# Nanobody design against an XRE-family regulator from Haliangium ochraceum

This site, on an XRE-family transcriptional regulator from Haliangium ochraceum, posed a problem of mixed chemistry. Its helices and loops presented nonpolar side chains and glycine backbone alongside arginines and aspartates, so a binder had to cover greasy surface while accommodating charges of both signs. All structures and changes in binding described here came from computation, not experiment.

Target sequence: MSRELATTIGNAVRDGRKAFGLTQEQAAERLDICVDYYGRVERGIAIPSVSMLRRLAVAFGLDGNVLLGLSDADLDTSA

Starting nanobody: DVQLQASGGGSVQAGGSLRLSCVASQNISSIEVMGWYRQVPGSQRERVALILNDLTSYAGSVEGRFTISRDNAKNSIYLQMNNLKPEDSAVYYCRAFADYSYWGQGTQVTVSS

Folding the sequences together gives this model.
Amino acid sequence: MSRELATTIGNAVRDGRKAFGLTQEQAAERLDICVDYYGRVERGIAIPSVSMLRRLAVAFGLDGNVLLGLSDADLDTSA
Amino acid sequence: DVQLQASGGGSVQAGGSLRLSCVASQNISSIEVMGWYRQVPGSQRERVALILNDLTSYAGSVEGRFTISRDNAKNSIYLQMNNLKPEDSAVYYCRAFADYSYWGQGTQVTVSS
Repeated sequence: MSRELATTIGNAVRDGRKAFGLTQEQAAERLDICVDYYGRVERGIAIPSVSMLRRLAVAFGLDGNVLLGLSDADLDTSA
Repeated sequence: DVQLQASGGGSVQAGGSLRLSCVASQNISSIEVMGWYRQVPGSQRERVALILNDLTSYAGSVEGRFTISRDNAKNSIYLQMNNLKPEDSAVYYCRAFADYSYWGQGTQVTVSS
């Protein structure tokens, strides 16, 4: 169940890093975290805490909706 | 608290160029990620370009035509928009990723065929 969310977060984080041409080591250094942990986040093996999600979004200019895999349809289903 | 002021919008014929400017109220040298978004009525804002210090990232629809740049001395980022198309018509917003996400006021870009 949480595997799909972890994969969604990991893919968004990886895309954010690659969009700037950063290596995983460079990204982990910017976030001051272990590169092994960072890699596990990208692979969908680790689910970051809410605090870490915010740091990831700021570090790569990501929207929370992109990180959580929420589309316009997911957010505007009542309209 | 970061205040952003976007300007440089206007009307232009398809194939034309515009340069947008975004001036921050404070020193932007400590703000690593800034960018430009755009919005047409009835849609959510979409990312156009981001700048992380000297590294840049573009939406596929504008890559090769738009260039984001940064001038810390003027507390500004810019968007040079070349070979404009009618589908580029939108309100353009600048954004800063600091302790919070801050948005500028929009500037209208209208591209006529």

Residues were numbered sequentially along each chain, without an antibody numbering scheme. Every replacement was in the nanobody, and each candidate was made from and compared with the working design, the best up to that point.

1. E32L/L50F/L52I was computed to be strongly unfavorable, and no reliable binding mode emerged. E32 in CDR1 had formed a salt bridge with target R30, while the CDR2 leucines had rested on target F20, with L50 also reaching target G61 and L52 target R30. Losing the charge or reshaping the leucines could each have been responsible.

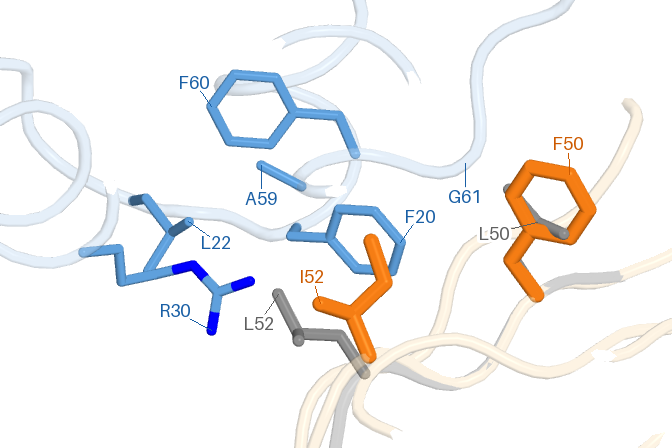
L52I and L50F overlaid on the earlier pose near target F20, R30 and G61, with old side chains gray, new ones orange and target residues blue. These views use one predicted model apiece and draw its polar contacts as dashes; the discussion ignores those that don't recur across predictions.

2. The computed effect of L50I/L52E/N53S was also very unfavorable, leaving the complex uncertain. N53 in CDR2 had only grazed target R30. Glutamate at 52 might have paired with that arginine, but it put a charge where leucine had covered target F20, a plausible cost alongside the altered branching at 50.

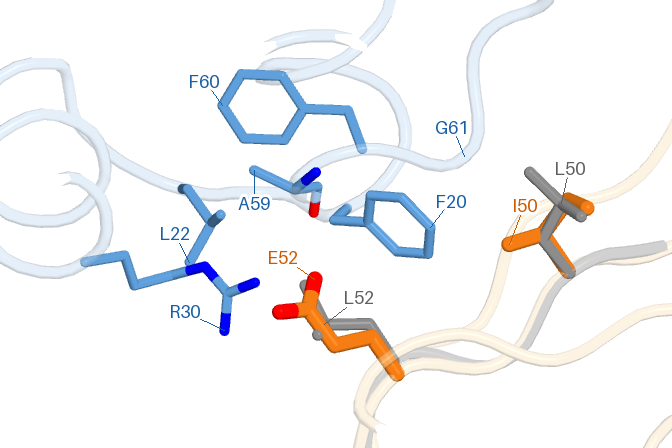
L52E and L50I overlaid on the earlier pose near target F20, R30 and G61.

3. L55F/R95H/F97T was computed to be highly unfavorable and could not be placed with confidence. Three contacts were altered together: CDR2 residue L55 against target F20 and L22, and, in CDR3, the salt bridge from R95 to target D63 and the F97 ring on target G61.

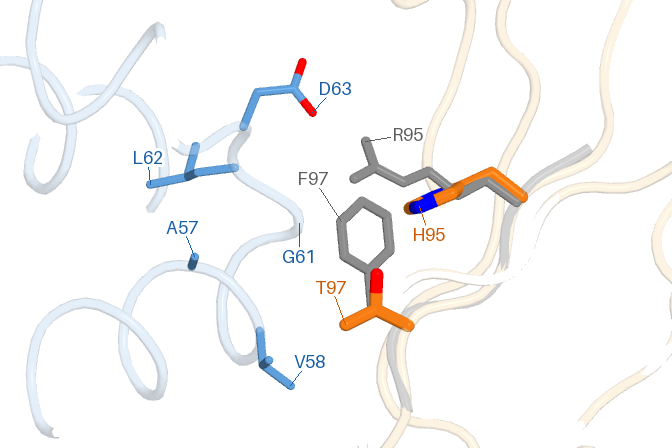
F97T and R95H overlaid on the earlier pose near target G61 and D63.

4. On its own, L55F was computed to be strongly unfavorable, again with no dependable pose. A rigid ring may have fitted poorly where leucine had met target F20 and L22. This replacement could have accounted for the previous result, which therefore revealed little about positions 95 and 97.

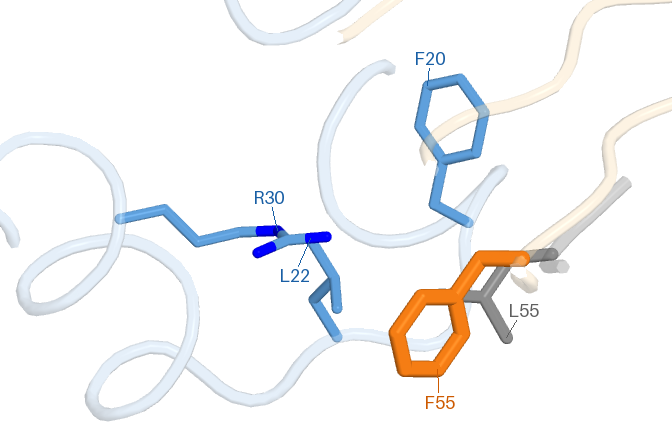
L55F beside target F20, L22 and R30.

5. For L52M/R95V/F97L, the computed change was heavily unfavorable and the binding mode unresolved. Methionine kept position 52 nonpolar, but valine could not reproduce the R95 salt bridge to target D63, and leucine lacked the flat face that F97 had laid on target G61. Their separate costs were unknown.

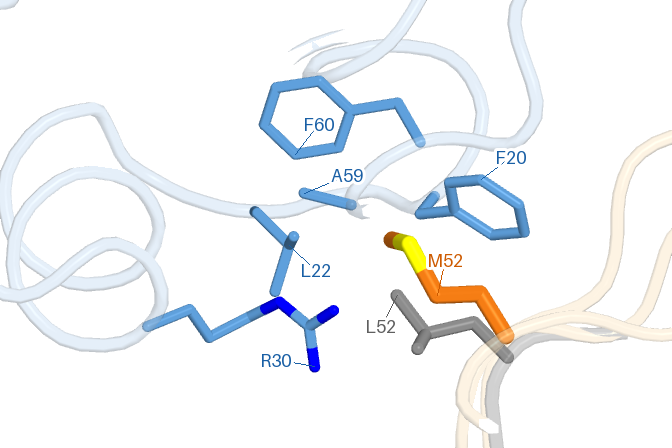
L52M overlaid on the earlier pose near target F20 and R30.

6. The CDR3 pair F97I/D99Y was computed to be very unfavorable, with no trustworthy complex. Glycine leaves its backbone accessible, so target G61 may have suited a ring better than branched isoleucine. D99 had made a backbone hydrogen bond to target R54, which the bulk of tyrosine could have disturbed indirectly.

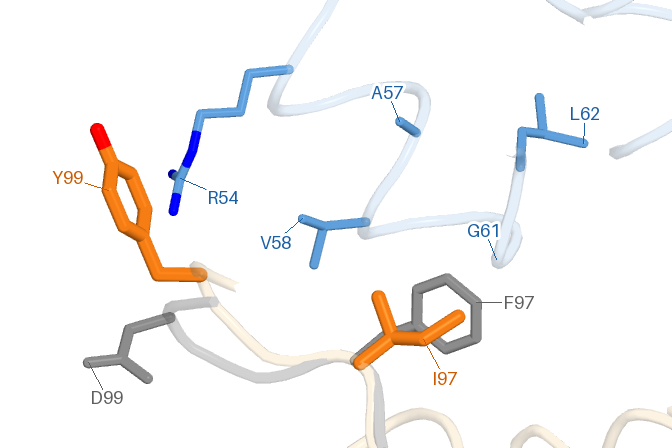
F97I and D99Y overlaid on the earlier pose near target R54, V58 and G61.

7. L55R/T56S/S57N, all in CDR2, was computed to be favorable and became the working design. R55 kept the leucine's packing against target F20 and L22 and added hydrogen bonds to the backbone of target F20 and G21. S56 stayed peripheral, while N57 kept the serine's contact with target A19 but not with F20. Arginine's flexible stem and hydrogen-donating tip offered the likeliest explanation, although it was not tested alone.

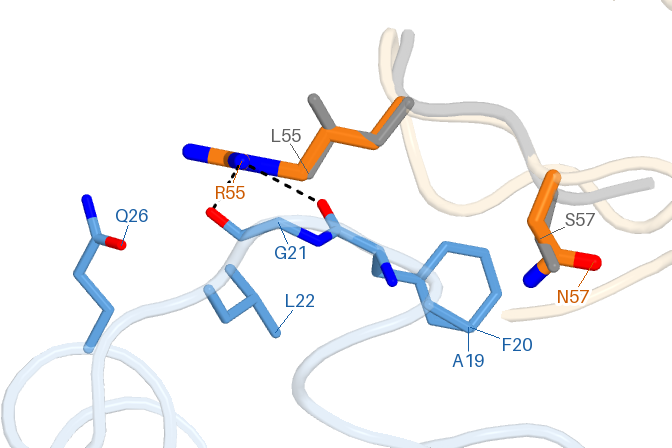
L55R and S57N beside target A19, F20, G21 and L22.

8. A large unfavorable change was computed for V33Q/F97Y/A98S, and the pose became unreliable. V33 in CDR1 and F97 had both lain against target G61, while A98 in CDR3 had just brushed target V58. All three replacements added polar groups, which may have lost water there without finding new partners.

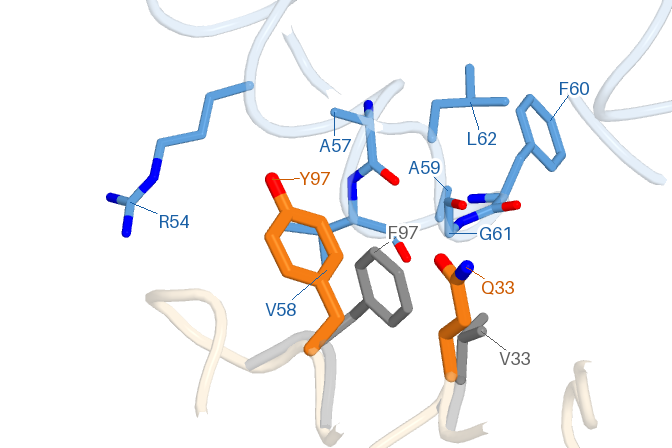
F97Y and V33Q overlaid on the earlier pose near target V58, F60 and G61.

9. E32D/R95Y/D99E was computed to be strongly unfavorable and yielded no convincing pose. The acidic replacements kept their charges but changed their reach at positions that had contacted target R30 and R54. Tyrosine removed the positive charge facing target D63, perhaps the greater disruption.

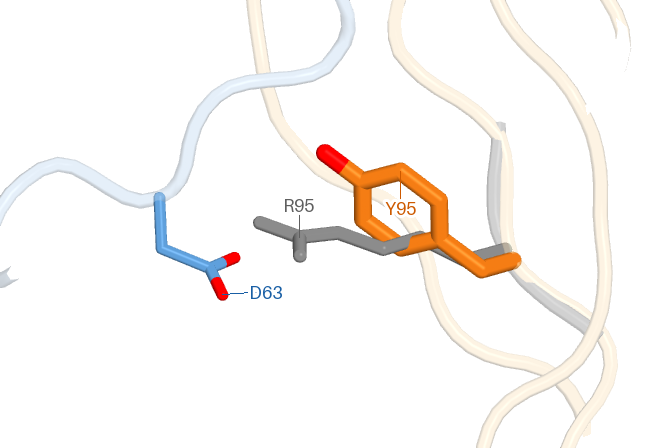
R95Y overlaid on the earlier pose near target D63.

10. With I51P/L52I/Y100D, the computed outcome was very unfavorable and the nanobody's placement uncertain. I51 in CDR2 and Y100 in CDR3 had made only glancing contacts, with target F20 and R54 respectively. Proline may have distorted the backbone between the two packing residues at 50 and 52, while isoleucine reshaped the contact with target F20 and R30.

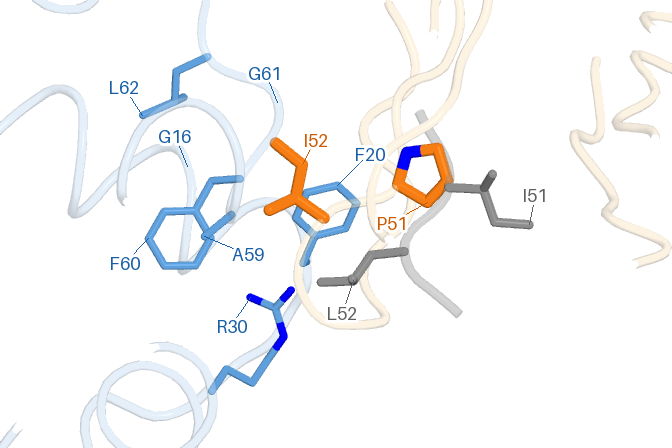
L52I and I51P overlaid on the earlier pose near target F20 and R30.

11. N53D was computed to be favorable and was carried forward. The asparagine had held no stable contact, whereas aspartate formed a salt bridge with target R30; nanobody V33 also gained packing on target F20. Because the two side chains are nearly the same size, this single replacement pointed to charge pairing as the source of the gain.

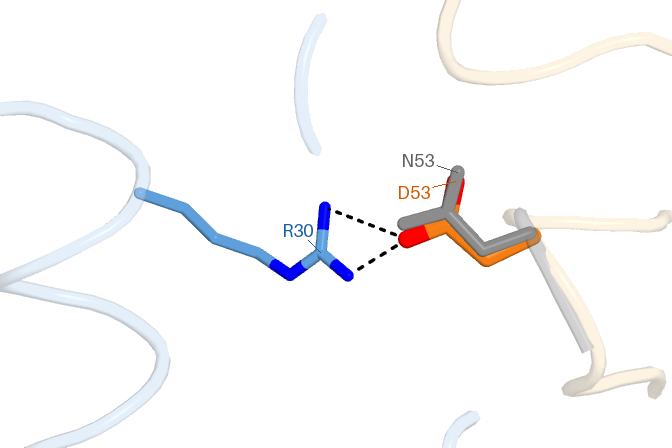
N53D beside target R30.

12. L50P/R95G/Y100L was computed to be highly unfavorable, with no well-defined complex. L50 had packed on target F20 and G61, and R95 had paired with target D63; Y100 had been marginal. Proline and glycine gave up those side chains and may also have destabilized the nanobody's strands.

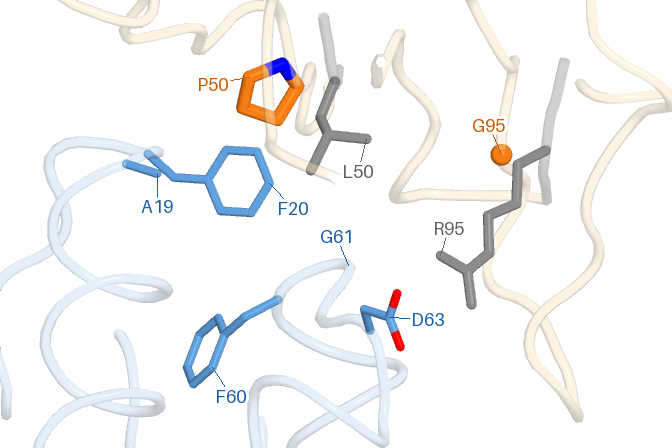
L50P and R95G overlaid on the earlier pose near target F20, G61 and D63.

13. The computed result for S56F/R95K/F97H was strongly unfavorable. F56, like the serine, only skimmed target A19 and F20. K95 did not maintain the arginine's salt bridge to target D63, and H97 kept contact with target G61 but lost the phenylalanine's packing on target V58. The bridge from nanobody E32 to target R30 also disappeared. Keeping a positive charge at 95 and a ring at 97 was not enough in this combination.

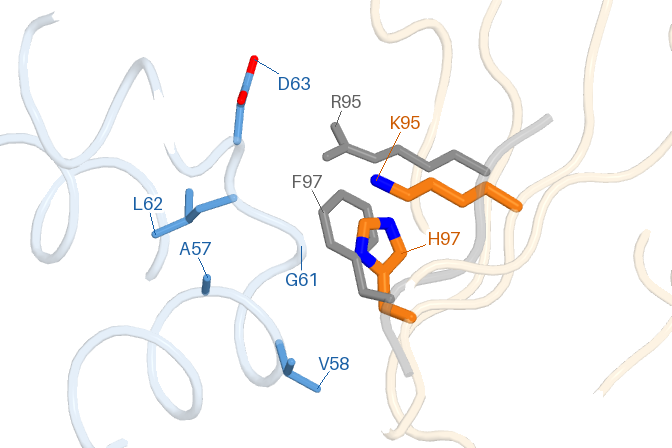
F97H and R95K beside target V58, G61 and D63.

14. E32N/A98V/Y100T was computed to be favorable and replaced the working design. N32 gave up the salt bridge to target R30, V98 remained at the edge of target V58, and T100 lightly touched target R54 and V58. These contacts did not explain the gain. They did suggest that the acid at 32 was dispensable, perhaps because nanobody D53 already paired with that arginine.

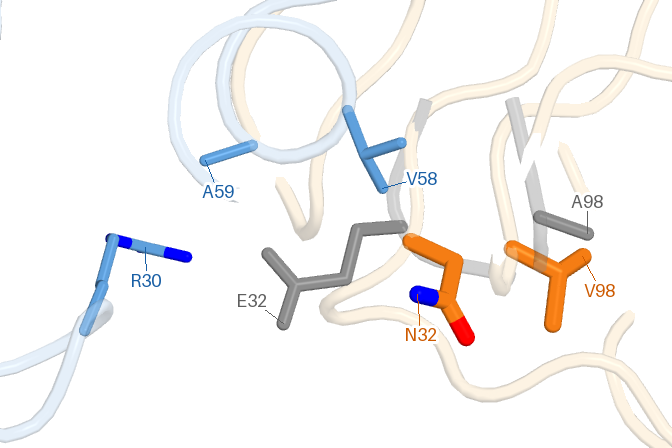
E32N and A98V beside target R30 and V58.

15. I31F/R95H/S101R was computed to be very unfavorable. In CDR1, F31 packed on target R30, which isoleucine had only grazed. R101 in CDR3 newly brushed target G61, L62 and D63, and nanobody F97 gained contact with target A57. Position 95 had no persistent contact in either this candidate or the working design, so the contacts left the loss unexplained.

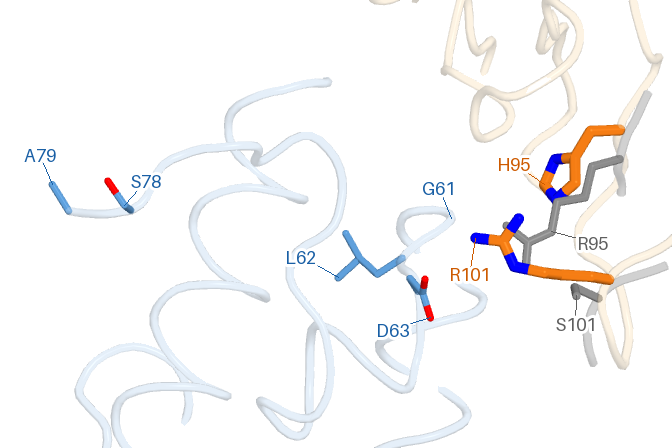
S101R and R95H near target G61, L62 and D63.

16. For I31S/F97W the computed change was favorable, and both replacements were kept. Position 31 stayed marginal to target R30. W97 retained the packing on target V58 and G61 and added a hydrogen bond to the backbone of target L62, as an indole NH can and phenylalanine cannot. In the nanobody framework, Q44 gained packing on target T77, while R45 and R47 formed backbone-to-backbone hydrogen bonds with target D76 and D74 respectively. Tryptophan was the likelier contributor, though it was not isolated.

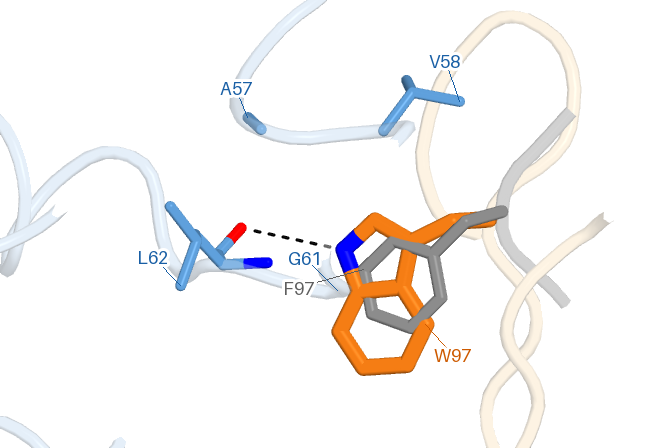
F97W beside target V58, G61 and L62.

17. I51T/N57D was computed to be unfavorable. Local contacts changed little: position 51 still grazed target F20, and 57 still packed on target A19. Farther away, nanobody Y37 gained a hydrogen bond to target D63, but the framework contacts with target D74, D76 and T77 were lost. That loss may have mattered, though its link to the replacements was unclear.

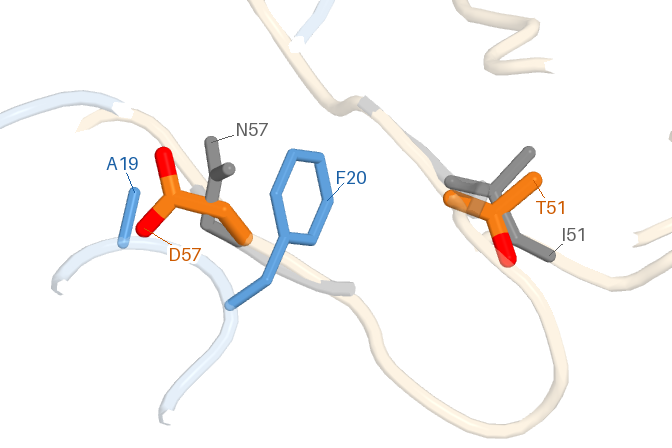
N57D and I51T beside target A19 and F20.

18. S56A was computed to be essentially neutral and was not adopted. Both side chains made only slight contact with target A19 and F20, suggesting that the serine hydroxyl contributed little.

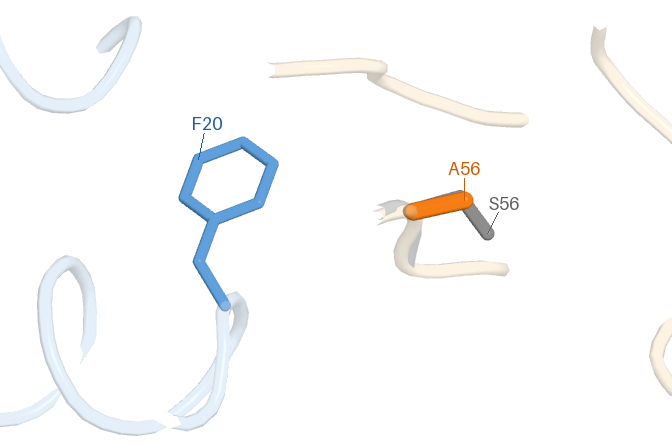
S56A beside target F20.

The best design overall was candidate 16, carrying I31S/E32N/N53D/L55R/T56S/S57N/F97W/A98V/Y100T. It was computed to be far more favorable than the starting nanobody, with a confidently predicted interface.

Final nanobody: DVQLQASGGGSVQAGGSLRLSCVASQNISSSNVMGWYRQVPGSQRERVALILDDRSNYAGSVEGRFTISRDNAKNSIYLQMNNLKPEDSAVYYCRAWVDTSYWGQGTQVTVSS

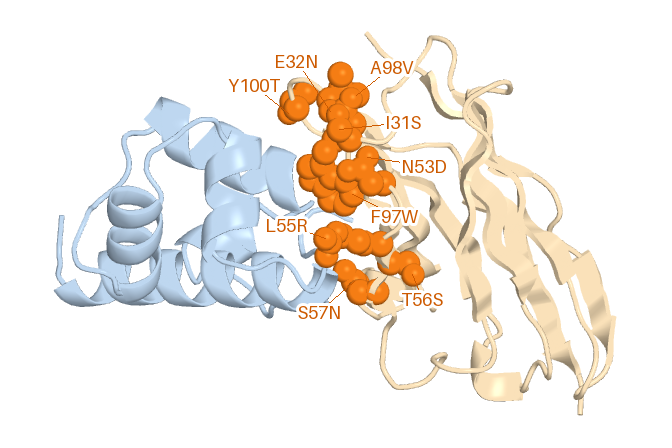
The final complex, with the target pale blue, the nanobody pale orange and side chains that differ from the start as orange spheres.

The predictions favored nonpolar cover for target F20, supplied by nanobody V33, L50 and L52, with hydrogen bonds and charge pairs around it. An aspartate at 53 suited target R30. Arginine at 55 combined packing with hydrogen bonds to the backbone of target F20 and G21, despite lying near the like charge of target R30. At 97, the best design used tryptophan, a broad ring that covered target V58 and G61 and bonded to the backbone of target L62.

The target's acidic stretch was matched by nanobody R95, which in the final model bridged target D63 and D76, and R47, which bridged target D74. Framework backbone hydrogen bonds at 45 and 47 extended this surface, and nanobody D99 kept its backbone hydrogen bond to target R54. Position 56 accepted either serine or alanine.

The clearest thing to avoid, according to the predictions, was phenylalanine at 55. Candidates that replaced L50, L52 or R95, introduced proline into CDR2, or put anything tested other than tryptophan in place of F97 also fared much worse. Those replacements always came in combinations, so they were grounds for caution rather than individual verdicts.